# Designing a minibinder against TsaE

A phenylalanine on a strand near the N-terminus marks this binding site, beside a helix rich in alanine. The target is TsaE, a tRNA threonylcarbamoyladenosine biosynthesis protein from Verrucomicrobiae.

Target sequence: MNGSFHAATEAEMIAVGRAFAARLKGGDVVALDGDLGAGKTHFCKGLAAGLGSDDEVTSPTFALVQEYRGGKWPVFHFDWYRLEDAGELLGIGWDDYLDEGGIILVEWSEKFPALLPPSTYVLAFRIQPDGVRHISLSRR

Starting binder, 68 residues: QEEEEEEELLEFAKEIYRDVKEVSGGGVSLTALIYAILFIFYFDENGRPLSEEELERLAAKFEEKAAQ

Every structure and outcome here is predicted from a modelled interface, not measured. Each step edits the baseline, meaning the best binder so far, and is compared with it. Residues belong to the binder unless marked as the target's.

## Step 1: G26W, F41L, F43Q

Gly26 grazes target Ala11, Phe41 rests on target Ala22 and Arg23, and Phe43 meets that same arginine. Is the edited binder predicted to be stronger or weaker?

Result: Weaker, with no reliable pose. Losing the rings beside target Arg23 may cost packing, though the bulky tryptophan could also contribute.

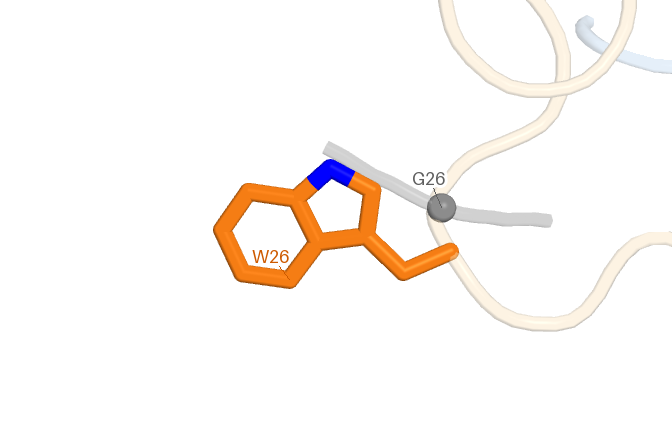
G26W overlaid on the earlier pose, with the old side chain gray and the new orange; target residues, otherwise blue, are too distant to draw. Each close-up shows one of several predicted models, with close polar atoms joined by dashes; the text counts only contacts that most of the models share.

## Step 2: I16R, A36K, I40R

Ile16 lies against target Ala15, Arg18 and Ala19, Ala36 against target Phe5, and Ile40 against target Phe20 and Arg23. Would this variant improve predicted binding?

Result: No, it is a setback, and its placement is uncertain. Long, positive side chains probably suit this largely nonpolar surface poorly, especially near the target's arginines.

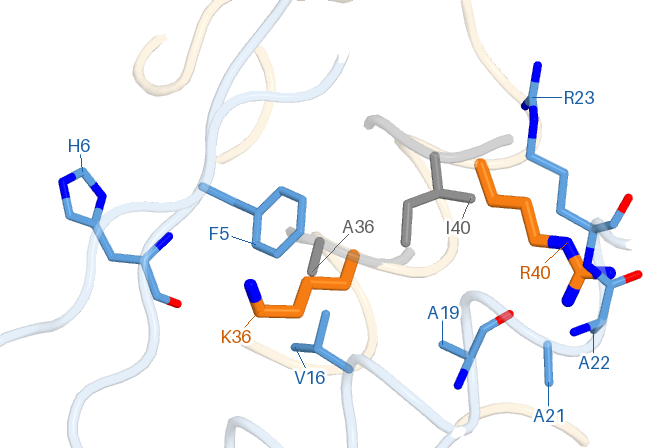
I40R and A36K overlaid on the earlier pose, near target Phe5, Val16, Ala19 and Arg23.

## Step 3: I16P, S29P, A32L

Ile16 faces the target helix. Ser29 makes a backbone hydrogen bond to target Glu12, which Ala32 only brushes. What is the expected effect on binding?

Result: Likely impaired, with no dependable pose. Proline cannot donate a backbone hydrogen bond, so it may disrupt both helix 1 and the loop's link to the target.

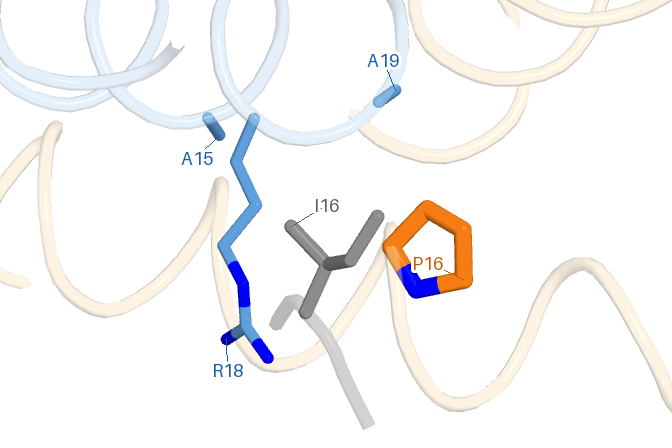
I16P overlaid on the earlier pose, with target Ala15, Arg18 and Ala19.

## Step 4: D19S, V20F, L33G

Asp19 forms a salt bridge with target Arg18. Val20 covers target Ala11 and Ala15, and Leu33 also meets the latter. Do the edits leave predicted binding intact?

Result: No, they impair it, and the pose is unresolved. A lost charge pair, a crowding ring and a helix-loosening glycine are all plausible causes.

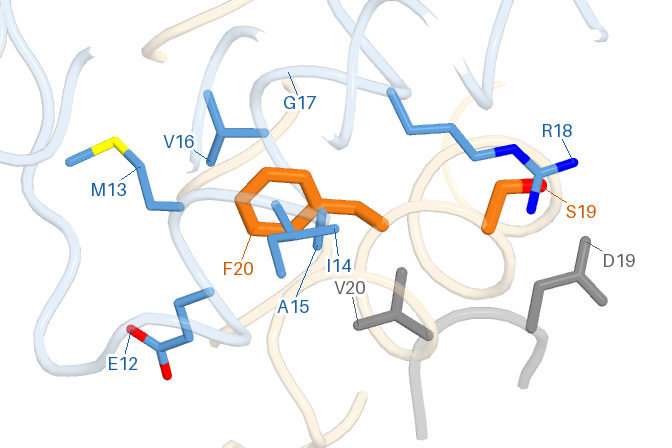
D19S and V20F overlaid on the earlier pose, near target Ile14, Ala15 and Arg18.

## Step 5: A36P, I40T, F41S

Along helix 2, Ala36 touches target Phe5, while Ile40 and Phe41 together cover target Phe20, Ala22 and Arg23. Is modelled binding tighter or looser afterwards?

Result: Looser, without a trustworthy placement. Proline may bend the helix, and the small polar side chains offer less nonpolar surface.

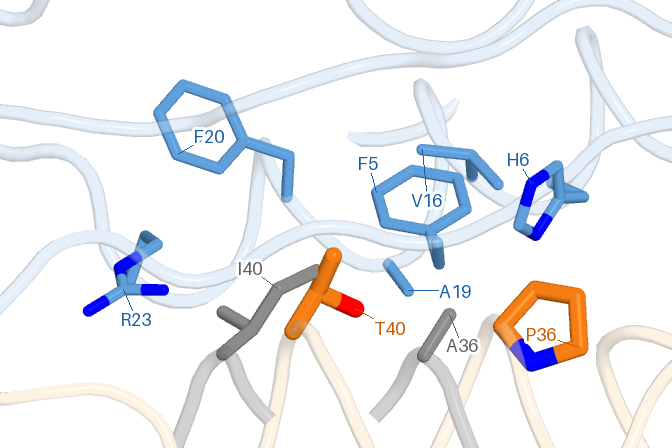
I40T and A36P, with target Phe5, Val16, Phe20 and Arg23.

## Step 6: F12L, I40G, P49R

Phe12 sits on target Ala19 and Ala22, Ile40 on target Phe20 and Arg23, and Pro49 on target Asn2. Would these edits make a better binder?

Result: Probably not; the prediction is worse and gives no clear pose. Removing the Ile40 side chain could leave a hollow, but its effect is not isolated.

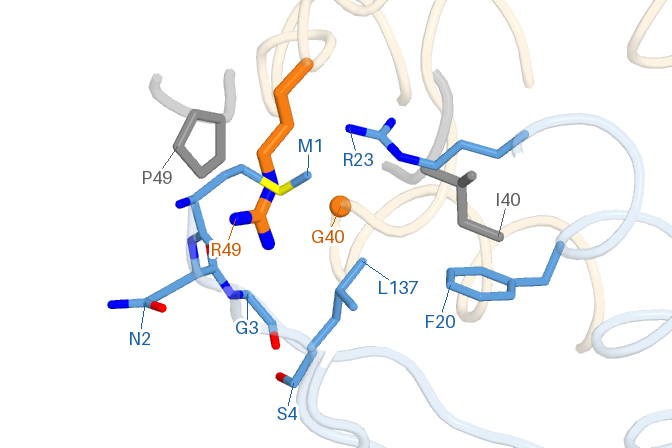
P49R and I40G overlaid on the earlier pose, near target Asn2, Phe20 and Arg23.

## Step 7: F12Y, G27T, L33V

Phe12 and Leu33 lean on alanines of the target helix, and Gly27 makes a backbone hydrogen bond to target Thr9. Would you expect a stronger or weaker binder?

Result: Neither; predicted binding is comparable, and the baseline stays. The new residues only skim the target, and the Gly27 and Ser29 hydrogen bonds disappear, as does Ile37's contact with target Ala19. New packing may compensate: Ala32 meets target Glu12, and Phe39 and Ile40 reach target Val16.

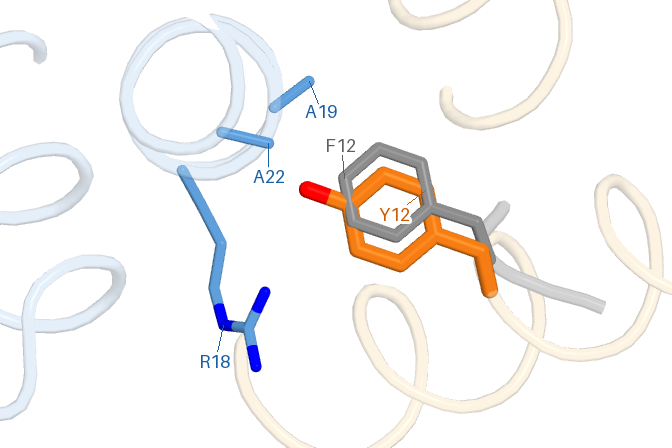
F12Y, with target Arg18, Ala19 and Ala22.

## Step 8: L33V, F39T, F41Q

Leu33 touches target Ala15, Phe39 nestles against target Gly3, Phe5 and Leu137, and Phe41 covers target Ala22 and Arg23. Would swapping in this variant improve predicted binding?

Result: No, it loses ground, and no convincing pose emerges. L33V is tolerated in step 7, so the loss of the aromatic rings is the likelier cause.

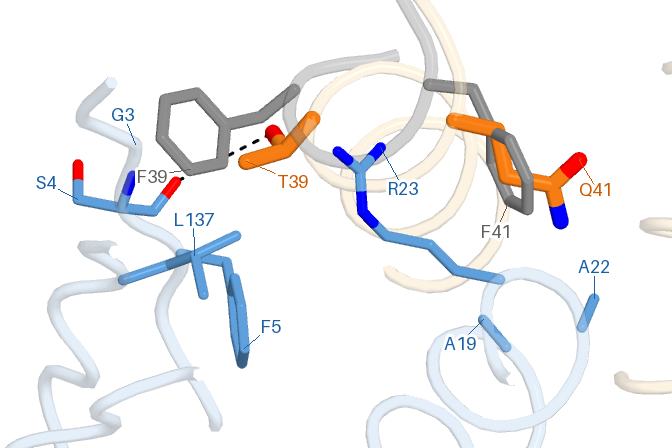
F39T and F41Q, with target Phe5, Ala22, Arg23 and Leu137.

## Step 9: E15Q, V20L, I40A

Glu15 lightly touches target Arg18, Val20 meets target Ala11 and Ala15, and Ile40 rests on target Phe20 and Arg23. How is binding expected to compare with the baseline?

Result: Likely impaired, with the placement in doubt. Alanine may be too small to replace Ile40, although the longer leucine or the lost charge could also matter.

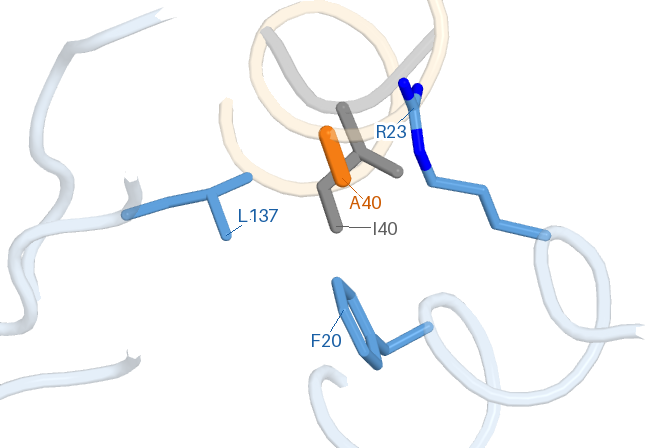
I40A overlaid on the earlier pose, with target Phe20, Arg23 and Leu137.

## Step 10: G26E, Y35R, L38A

Gly26 and Tyr35 make only glancing contact with target Ala11 and Ser4, respectively. Leu38 has no lasting target contact. Does predicted binding survive these edits?

Result: Yes, and it improves greatly, making this the new baseline. From helix 2, Arg35 lies against target Phe5 and hydrogen-bonds to the backbone of target His6. Glu26 and Ala38 have no steady partner on the target.

Elsewhere, Val23, Ala32 and Phe39 gain packing against target Ile14, Glu12 and Val16, respectively. The Gly27 and Ser29 hydrogen bonds are lost, and Phe12 leaves target Ala19. Arginine plausibly helps because its long stem can cover a ring while its tip reaches the strand backbone, but the other edits may share the credit.

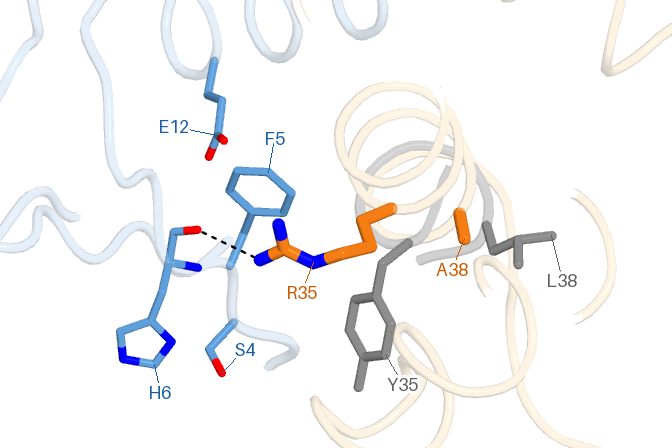
Y35R and L38A, with target Ser4, Phe5, His6 and Glu12.

## Step 11: L10I, P49A, E52D

Leu10 does not engage the target. Pro49 now rests on target Asn2 and Gly3, and Glu52, in helix 3, hydrogen-bonds to target His6. Should we expect tighter or looser binding?

Result: Looser. None of the new residues keeps a steady target contact. Aspartate is probably too short to reach the histidine, and alanine lacks the packing surface of proline's ring.

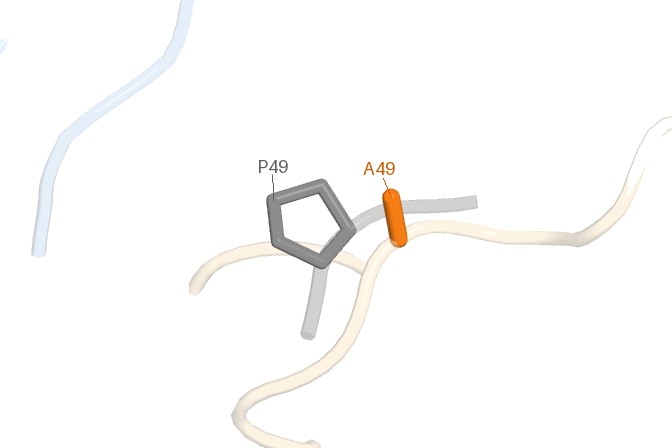
P49A, with the old binder overlaid on the new pose and no target residue close enough to draw.

## Step 12: D19E, V23T, F39V

Asp19 pairs with target Arg18, and Val23 touches target Ile14 and Lys45. Phe39 spans target Gly3 to Phe5, Val16, and Ile135 to Leu137. Would the edits improve the binder?

Result: Probably not; it is predicted to be worse, and the pose shifts. Glu19 keeps the salt bridge but not the packing, Thr23 disengages, and Val39 retains only target Gly3, Phe5 and Leu137. Reduced nonpolar contact is a likely explanation.

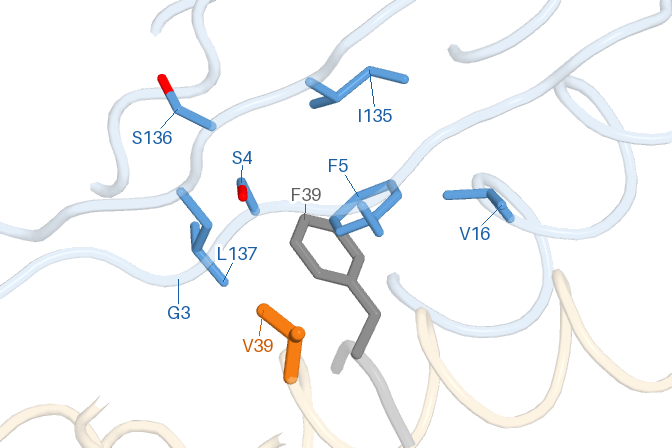
F39V, with target Gly3, Phe5, Val16, Ile135 and Leu137.

## Step 13: D19E, V28P, F39H

Asp19 holds target Arg18, loop residue Val28 touches target Glu12, and Phe39 fills the patch around target Phe5 and Leu137. Would you predict stronger or weaker binding?

Result: Much weaker, with no credible pose. Histidine's smaller, polar ring may fit that patch poorly, and proline may distort the loop.

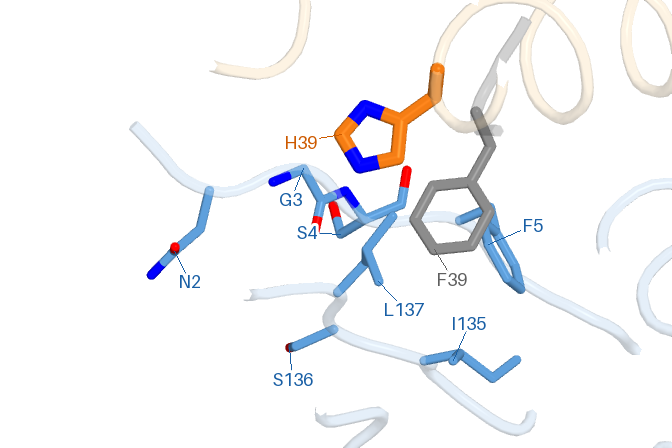
F39H, with target Gly3, Phe5, Ile135 and Leu137.

## Step 14: F39L, F41L, E52V

Phe39 lies across the target strands, Phe41 covers target Ala22 and Arg23, and Glu52 hydrogen-bonds to target His6. Would this variant be a predicted improvement on the baseline?

Result: No, it is a large setback, and the binder cannot be placed reliably. Leucine is nonpolar but may not substitute for a broad, flat ring, and valine's side chain cannot hydrogen-bond.

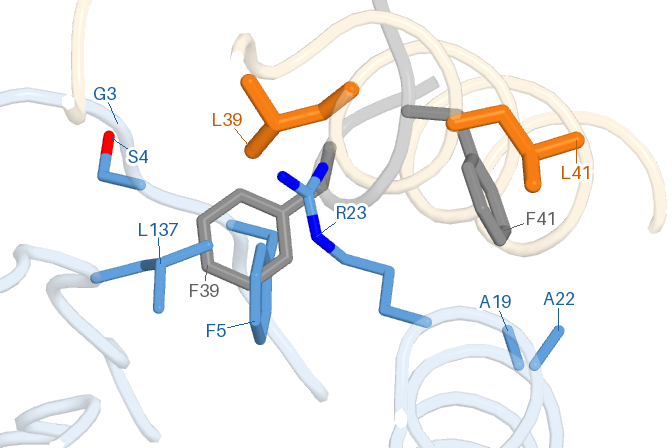
F39L and F41L, with target Phe5, Ala22, Arg23 and Leu137.

## Step 15: F39S, I40K, L55F

Phe39 covers the patch around target Phe5, Ile40 meets target Ala19, Phe20 and Arg23, and Leu55 just reaches target Ser4. What binding outcome is expected?

Result: Likely severely impaired, with an uncertain pose. Serine would leave the patch unfilled, and lysine would bring positive charge close to target Arg23.

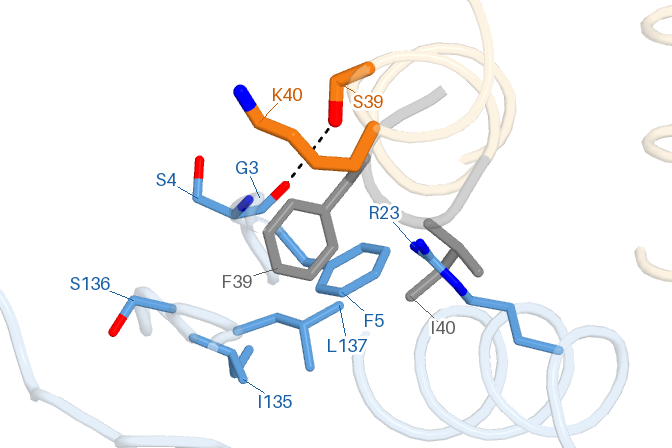
F39S and I40K, with target Phe5, Arg23, Ile135 and Leu137.

## Step 16: T31F, A32N, E45D

Ala32, early in helix 2, sits against target Glu12. Thr31 and Glu45 have no consistent target contact. Do the edits preserve modelled binding?

Result: Yes, and they improve it, so this becomes the baseline. Asn32 keeps the packing and adds a hydrogen bond to target Glu12, while Phe31 and Asp45 remain unengaged. Ala36 gains contact with target Ala15, and Val28 leaves target Glu12. An amide donating to a carboxylate is a plausible source of the gain, though A32N is never tried alone.

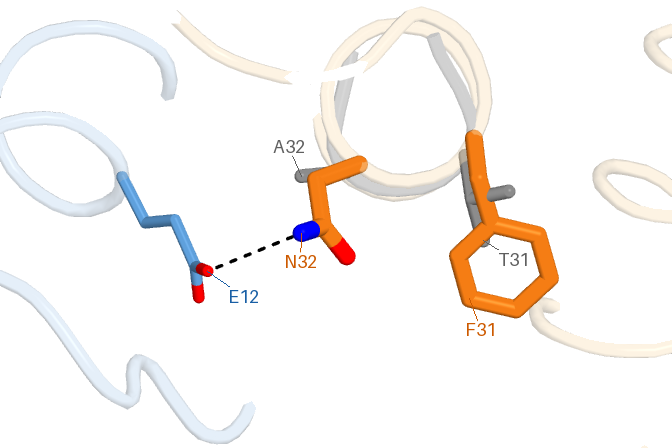
A32N and T31F, with target Glu12.

## Step 17: G27P, F39V, D44V

Gly27 grazes target Ala11, Phe39 bridges the target's strands and helix, and loop residue Asp44 has no stable target contact. Is predicted binding tighter or looser?

Result: Far looser, in a shifted pose. Val39 holds only target Gly3 and Phe5, Pro27 brushes target Thr9 and Glu12, and Val44 finds target Arg23 and Tyr121. Helix 1 loses contacts, including Glu15's salt bridge to target Arg18. The smaller residue at 39 and the new loop contact may together displace the binder.

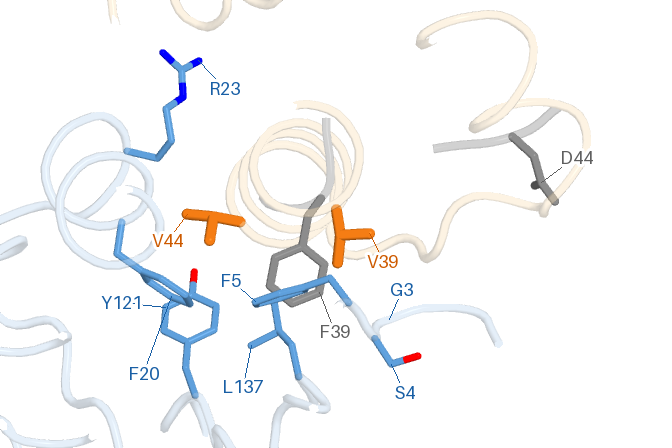
F39V and D44V, with target Gly3, Phe5, Arg23 and Tyr121.

## Step 18: S24V, D44V, P49A

Ser24 skims target Ala11 and Ile14, Asp44 has no target partner, and Pro49 lies along target Met1 to Gly3. Would these edits give a better binder?

Result: Probably not; the prediction is far worse. The pose moves, with Val24 against target Thr9 and Val44 against target Phe20, Arg23 and Tyr121. Ala49 scarcely reaches the target, and Ile16, Asp19 and Val20 each lose packing. The new contacts apparently fail to repay those losses.

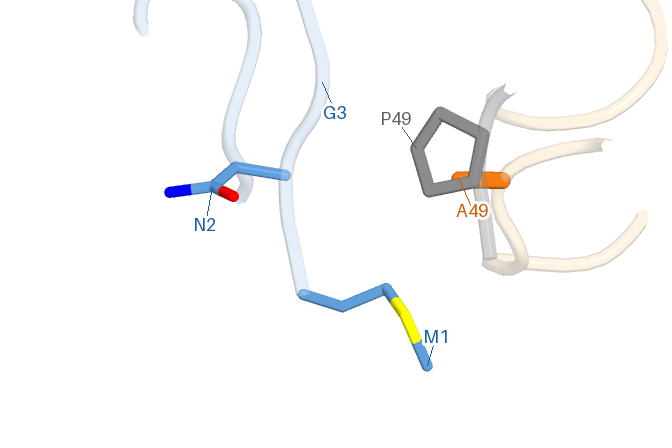
P49A, with target Met1, Asn2 and Gly3.

## Step 19: E5L, G27P, D44V

Glu5 and Asp44 make no steady target contact, and Gly27 only brushes target Ala11. Is the variant a stronger or weaker predicted binder?

Result: Much weaker. Leu5 grazes target Arg23, Pro27 is unengaged, and Val44 again settles on target Phe20, Arg23 and Tyr121. In the shifted pose, Glu8 gains a salt bridge to target Arg23, but Glu15, Ile16 and Asp19 lose contacts. Every D44V variant shifts and fares far worse, suggesting that valine draws the binder out of position, although it always comes with other edits.

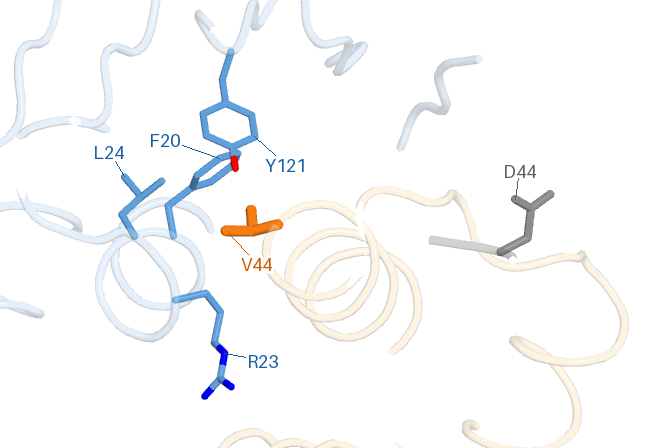
D44V, with the old binder overlaid on the new pose, near target Phe20, Arg23, Leu24 and Tyr121.

## The best design

The step 16 design is the best overall, carrying G26E, Y35R and L38A together with T31F, A32N and E45D. It is predicted to bind far better than the start, with a confidently modelled interface.

Final sequence: QEEEEEEELLEFAKEIYRDVKEVSGEGVSLFNLIRAIAFIFYFDDNGRPLSEEELERLAAKFEEKAAQ

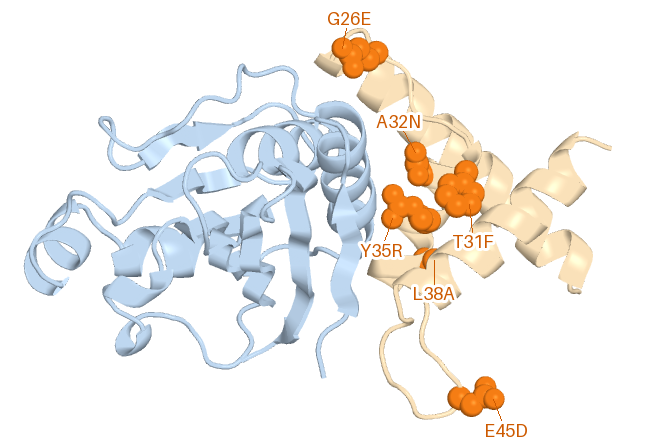
The final complex, with the target pale blue, the binder pale orange and side chains that differ from the start as orange spheres.

## What this target wants

The predictions favor a nonpolar core on helix 2, though grouped edits make each position's role an inference. Phe39 supplies a large ring for target Phe5, Val16, Ile135 and Leu137, with a small Ala36 beside it. Bulky Ile40 and Phe41 cover target Ala19, Phe20, Ala22 and Arg23. On helix 1, nonpolar Ile16, Val20 and Val23 follow the target helix, while acidic Glu15 and Asp19 pair with target Arg18.

Around that core, the predictions favor polar side chains long enough to reach a partner. Arg35 bonds to the backbone of target His6 and, in the final design, forms a salt bridge with target Glu12. Asn32 bonds to the same glutamate, and Glu52 to target His6. Nearby, Pro49 covers the target's N-terminus.

The predictions argue against shrinking positions 39 to 41, putting charge or proline into the helical core, shortening Glu52, or placing valine at 44. Extra contacts appear to be a poor trade when they pull helix 1 from its place on the target.